The target is a single-stranded DNA endonuclease from Sphingomonadales.

Target sequence: MILLEPQHKEALRANSLARRSAQEEGRREPDCVPVVKFFNPVGAATWLATELDDDGDTLFGLADLGFGCPELGSFSLMEIESVRLPYGLRIERDIGFEGLFPLSAWANAARIAGSIIDAQFVIADIVRSTSPTPSEAPASDENPPETNDNSDG

Starting binder sequence: NESMSDEERLRRLLRRFARIAKLLAEAVKNGDDPEAILLLVQGLETLYRQIERVMRAIAREEREERQ

All structures and binding effects described here are computed, and none is measured.

## Variant 1: position 40

L40→R makes a much poorer predicted binder. The original leucine, in the binder's second helix, packs against target Y87, whereas the variant has no reliable pose. A charged side chain probably suits this nonpolar contact badly.

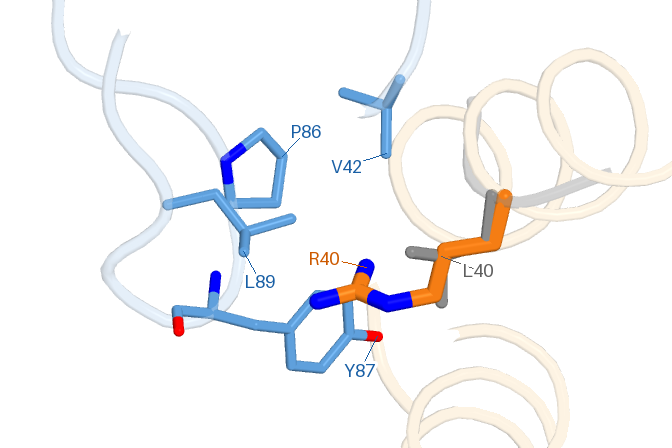
L40→R, overlaid on the earlier pose near target V42, P86, Y87 and L89, with the old side chain gray, the new one orange and target residues blue. Throughout, dashed lines are the polar contacts of just the one model drawn; the text counts only contacts that most of the models share.

## Variant 2: position 4

With M4→H, predicted binding is unchanged. The methionine, early in the first helix, lies against target G96 and forms a backbone hydrogen bond to target E98. Histidine makes no lasting contact, but the pose shifts and binder R12 reaches G96, perhaps compensating.

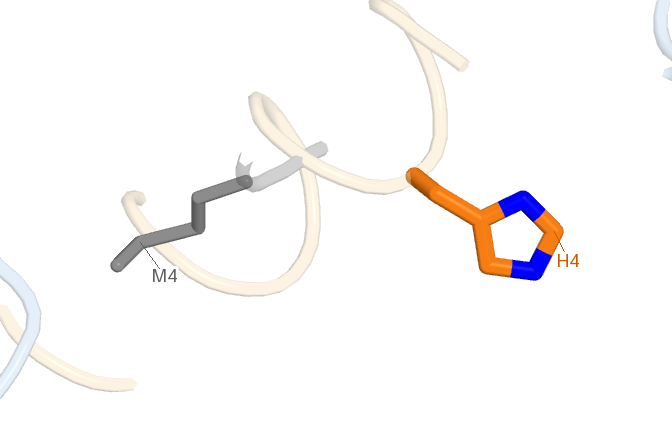
M4→H, with the old binder overlaid on the new pose and no target residue close enough to draw.

## Variant 3: positions 39 and 40

L39→G/L40→V is predicted to bind far worse. Binder L39 packs against target V42 and P86, while glycine only grazes V42. Valine still meets target Y87, and the pose shifts. Lost nonpolar bulk and glycine's low helix propensity are plausible causes, though the two mutations cannot be separated.

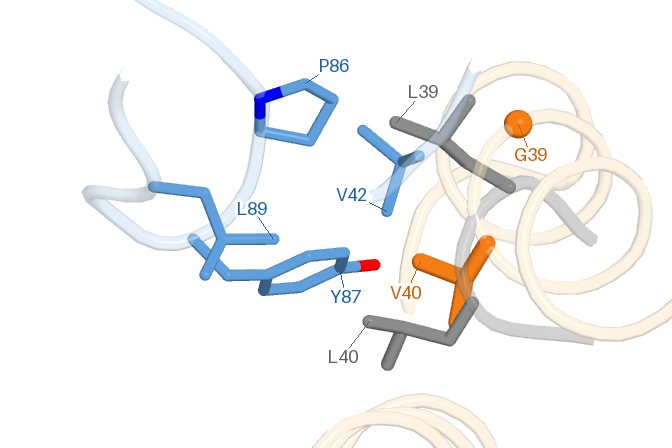
L39→G/L40→V beside target V42, P86, Y87 and L89.

## Variant 4: position 27

A27→W sharply lowers predicted affinity. Both side chains touch target Y87 from the first helix, but with tryptophan the pose shifts, and D32 in the binder's loop loses its hydrogen bond and packing with that tyrosine. The large ring apparently crowds a space that fits alanine.

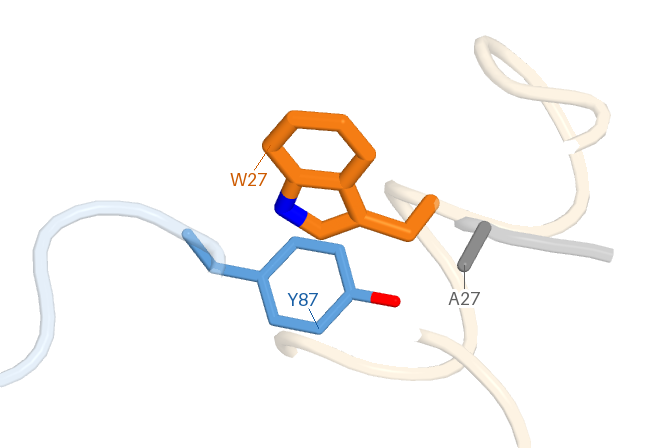
A27→W beside target Y87.

## Variant 5: position 20

For I20→W, predicted binding is greatly reduced. The isoleucine rests on target V42 from the first helix, and the variant cannot be docked with confidence. Tryptophan is also hydrophobic, so its size or shape is the likelier problem.

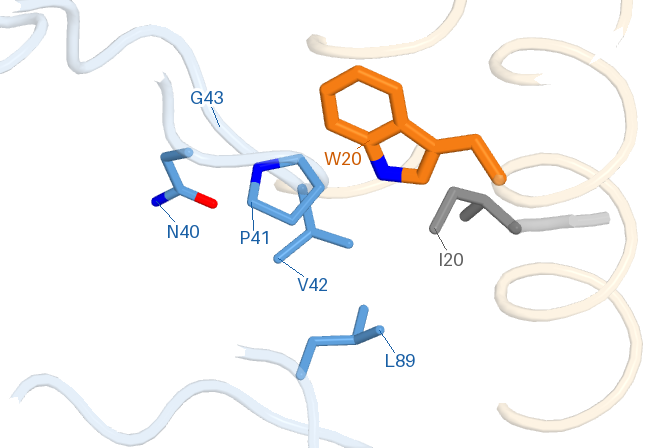
I20→W among target N40, P41, V42, G43 and L89.

## Variant 6: position 9

R9→Q leaves predicted affinity about the same. The first-helix arginine sits near the like charge of target R128, whereas glutamine hydrogen-bonds to target Q120. The exchange looks favorable, and the contacts do not explain the lack of a gain.

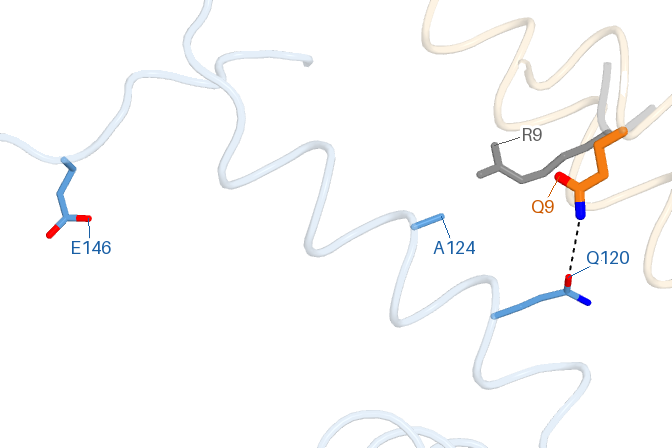
R9→Q near target Q120, A124 and E146.

## Variant 7: position 5

S5→R is a better predicted binder. The serine, near the start of the first helix, has no persistent contact, while arginine forms a salt bridge with target E98. The pose shifts: binder R12 pairs with target D94 and packs on target G96, which binder M4 leaves. Matching positive charges to this acidic loop probably accounts for the gain. This variant becomes the baseline.

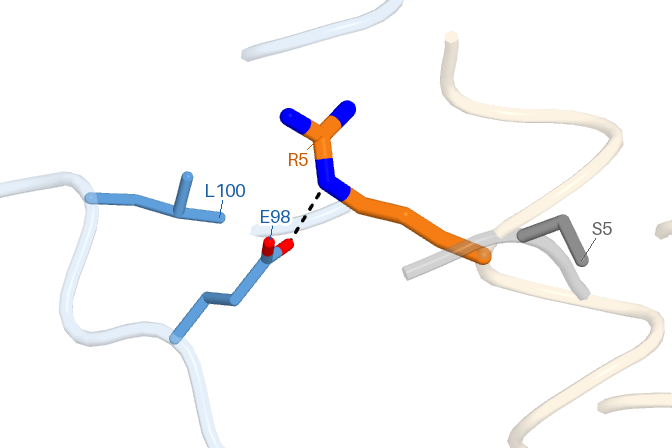
S5→R near target E98 and L100, with the old binder overlaid on the new pose.

## Variant 8: positions 27 and 57

Predicted affinity is lower with A27→I/A57→N. Isoleucine still touches target Y87, but that ring loses its hydrogen bond with binder D32 and its packing with binder L40. Position 57, in the second helix, trades a glancing contact with target R128 for one with target F121, and binder R60 no longer lies near R128. Crowding at position 27 would fit the tryptophan result, although the asparagine may contribute.

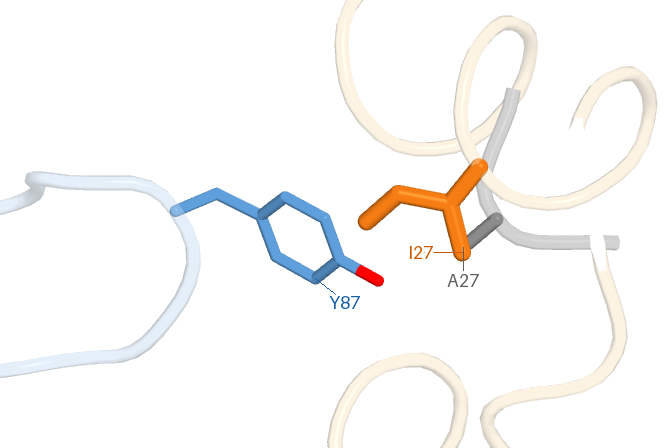
A27→I beside target Y87.

## Variant 9: positions 9 and 46

With R9→F/T46→I, predicted binding is improved. R9 has no stable contact in the baseline, whereas phenylalanine packs against Q120 and F121 on a target helix. In the binder's second helix, T46 only brushes target G43 and I117, while isoleucine settles onto target G43 and A44. Both mutations add nonpolar packing, and either or both may supply the gain. They join S5→R in the baseline used from here on.

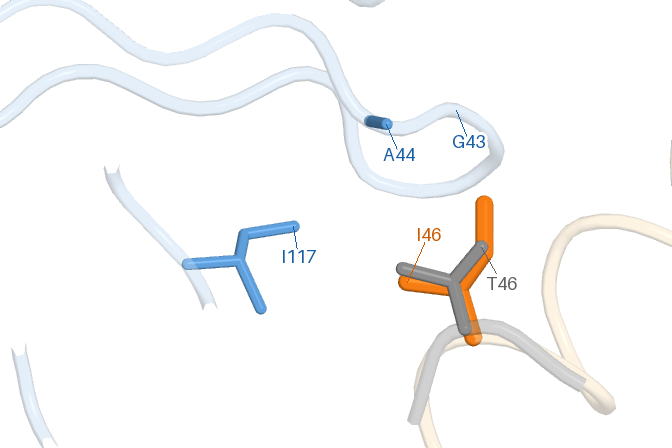
T46→I near target G43, A44 and I117.

## Variant 10: positions 16 and 39

R16→W/L39→T is predicted to bind about as well as the baseline. Binder R16 lies on target F39 and forms a salt bridge with target D94. Tryptophan instead packs against target F39, P41 and E92, and binder R19 loses its salt bridge to E92. Threonine keeps the leucine's contacts with target V42 and P86. Broader packing may offset the lost charge pairs.

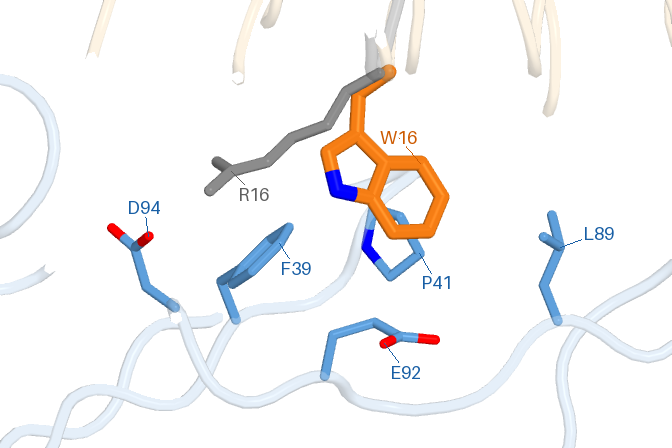
R16→W among target F39, P41, L89, E92 and D94.

## Variant 11: position 6

D6→N has no clear effect on predicted binding. This first-helix aspartate pairs with target R128 in the starting design, but has no regular partner in the baseline. Asparagine finds none either, so removing the charge seems to cost little.

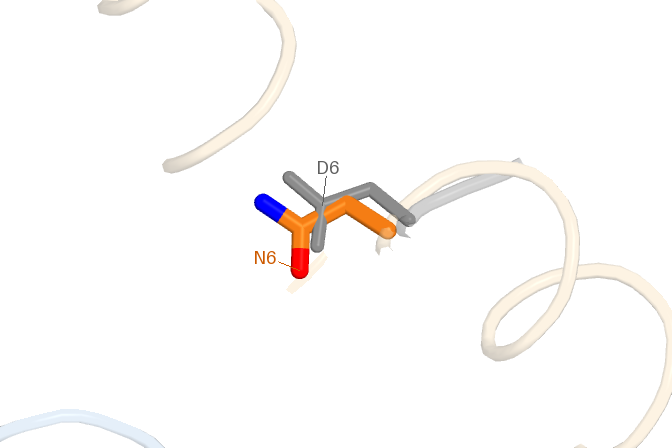
D6→N, with no target residue close enough to draw.

## Variant 12: positions 23 and 46

L23→D/I46→F is a far poorer predicted binder. The pose changes altogether. Binder L23 packs against target Y87 and L89, whereas aspartate ends up near the like charge of target D125. Position 46 leaves target G43 and A44 for K37, F39, D94 and I117. A charge at a hydrophobic contact, a bulkier residue at 46, or both could drive the rearrangement.

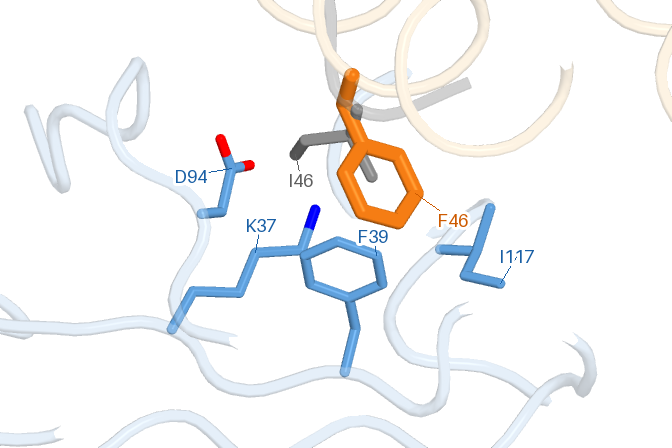
I46→F near target K37, F39, D94 and I117, with the old binder overlaid on the new pose.

## Variant 13: position 65

Predicted affinity holds level with E65→A. Neither side chain engages the target from this far end of the second helix, which probably explains the tolerance.

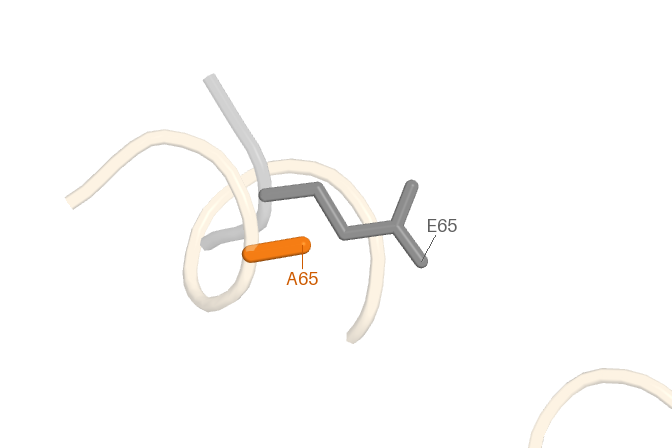
E65→A, with no target residue near enough to show.

## Variant 14: positions 23 and 39

L23→I/L39→M is neither a better nor a poorer predicted binder. Isoleucine keeps the contact with target Y87 but gives up target L89, and methionine covers target V42 and P86 as leucine does. Both positions appear to accept other hydrophobic side chains of similar size.

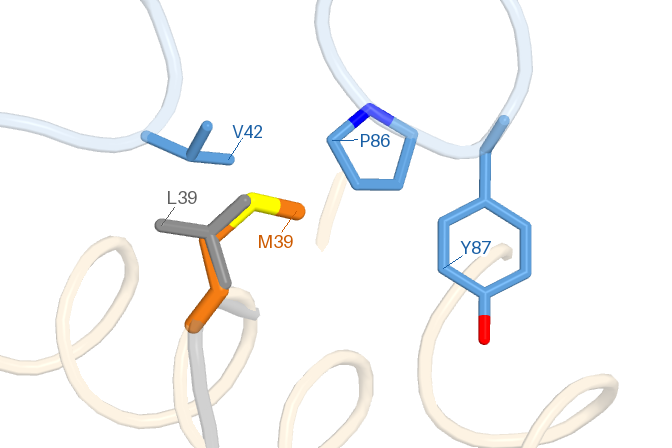
L39→M beside target V42, P86 and Y87.

## Variant 15: positions 19 and 67

With R19→I/Q67→K, predicted binding is essentially unchanged. Binder R19 forms a salt bridge with target E92, while isoleucine has no consistent contact. The binder's last residue stays unengaged as either glutamine or lysine. As in variant 10, the E92 salt bridge appears dispensable.

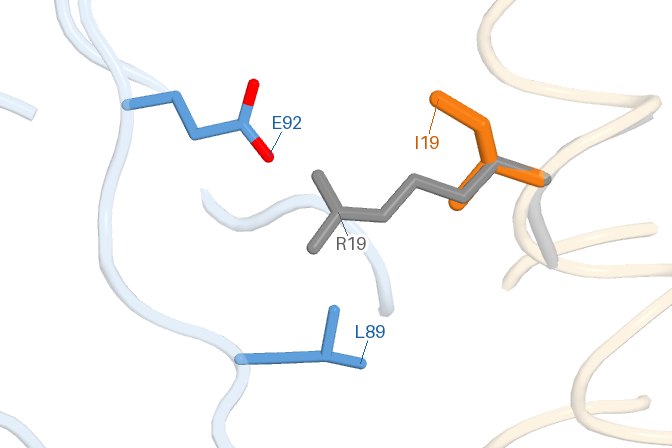
R19→I near target L89 and E92.

## Variant 16: positions 9 and 43

F9→Y/G43→I is predicted to bind much worse. In the baseline, binder F9 packs against target Q120 and F121, and binder G43, in the second helix, lightly touches target P41 and V42. The variant yields no dependable pose. Isoleucine may not fit where glycine approaches the target, but the tyrosine's added hydroxyl could also be responsible.

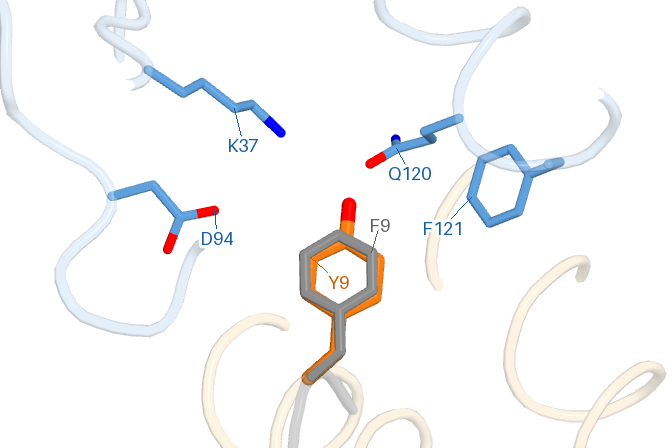
F9→Y, overlaid on the earlier pose near target K37, D94, Q120 and F121.

## Variant 17: positions 23 and 40

L23→F/L40→F leaves predicted affinity roughly where it is. Binder F23 retains target Y87 and L89, and F40 adds target V42 to the leucine's contact with Y87. Binder E26 now packs on Y87, binder A27 makes a backbone hydrogen bond to it, and binder A36 moves from Y87 to target P86. The patch seems to accommodate aromatic rings at these positions, without a net benefit.

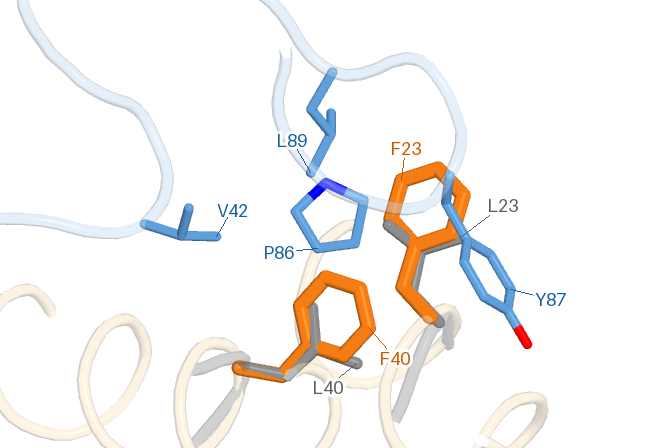
L23→F/L40→F around target V42, P86, Y87 and L89.

## Variant 18: position 20

I20→Y greatly reduces predicted binding. The baseline isoleucine packs against target V42 and L89. Tyrosine keeps L89, exchanges V42 for target P41 and hydrogen-bonds to target E92, while binder R12 gains a hydrogen bond to the backbone of target G96. Together with the tryptophan result, this suggests that a compact fit against V42 matters more than the added polar contacts.

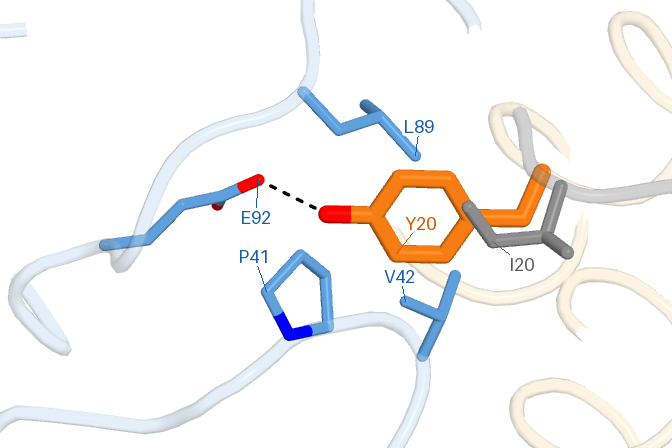
I20→Y among target P41, V42, L89 and E92.

## Variant 19: position 40

With L40→E, predicted affinity is far lower. The leucine packs against target Y87, while the glutamate variant has no well-defined pose. Since arginine is also strongly disfavored and phenylalanine is tolerated, this position probably needs a nonpolar side chain.

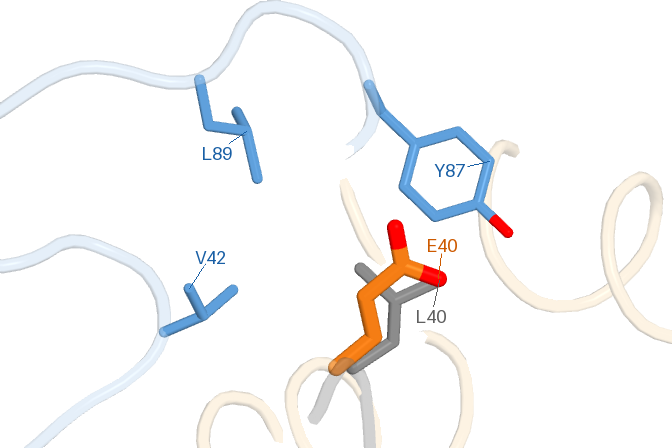
L40→E, overlaid on the earlier pose near target V42, Y87 and L89.

## Final design and target preferences

The best design is variant 9, which carries S5→R/R9→F/T46→I. It is a much better predicted binder than the starting design, and its interface is modelled with confidence.

Final binder sequence: NESMRDEEFLRRLLRRFARIAKLLAEAVKNGDDPEAILLLVQGLEILYRQIERVMRAIAREEREERQ

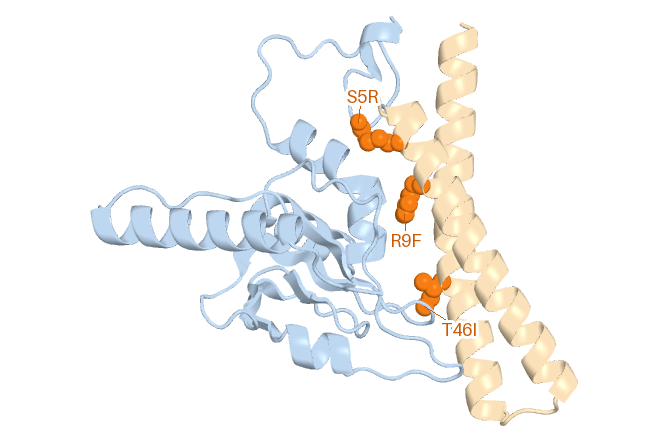
The final complex, with the target pale blue, the binder pale orange and side chains that differ from the start as orange spheres.

The predictions favor close nonpolar packing on the target loops bearing V42, P86, Y87 and L89. Binder position 20 does best with a compact residue such as isoleucine. Positions 23 and 40 accept leucine or phenylalanine, and 23 also takes isoleucine. Position 39 tolerates leucine, methionine or threonine. A small residue at 27 appears to preserve the hydrogen bond from binder D32 to target Y87.

At the target's acidic loop, the predictions favor arginine at binder position 5, which packs against target E98 and L100 in the final model. Binder R12 and R16 pair with target D94, though R16 appears replaceable. Phenylalanine at 9 and isoleucine at 46 are favored as a pair, covering target Q120/F121 and G43/A44 respectively. Binder Q50, R53 and V54 also meet target F121, with Q50 hydrogen-bonding to target Q120 and R53 pairing with target D118, but their importance is untested.

The predictions argue against either charge at binder position 40, large aromatic rings at 20 and bulk at 27. L39→G/L40→V, L23→D/I46→F and F9→Y/G43→I are also disfavored, with the responsible mutation unresolved in each pair. The changes tried at binder positions 4, 6, 19, 65 and 67 make little difference to predicted binding.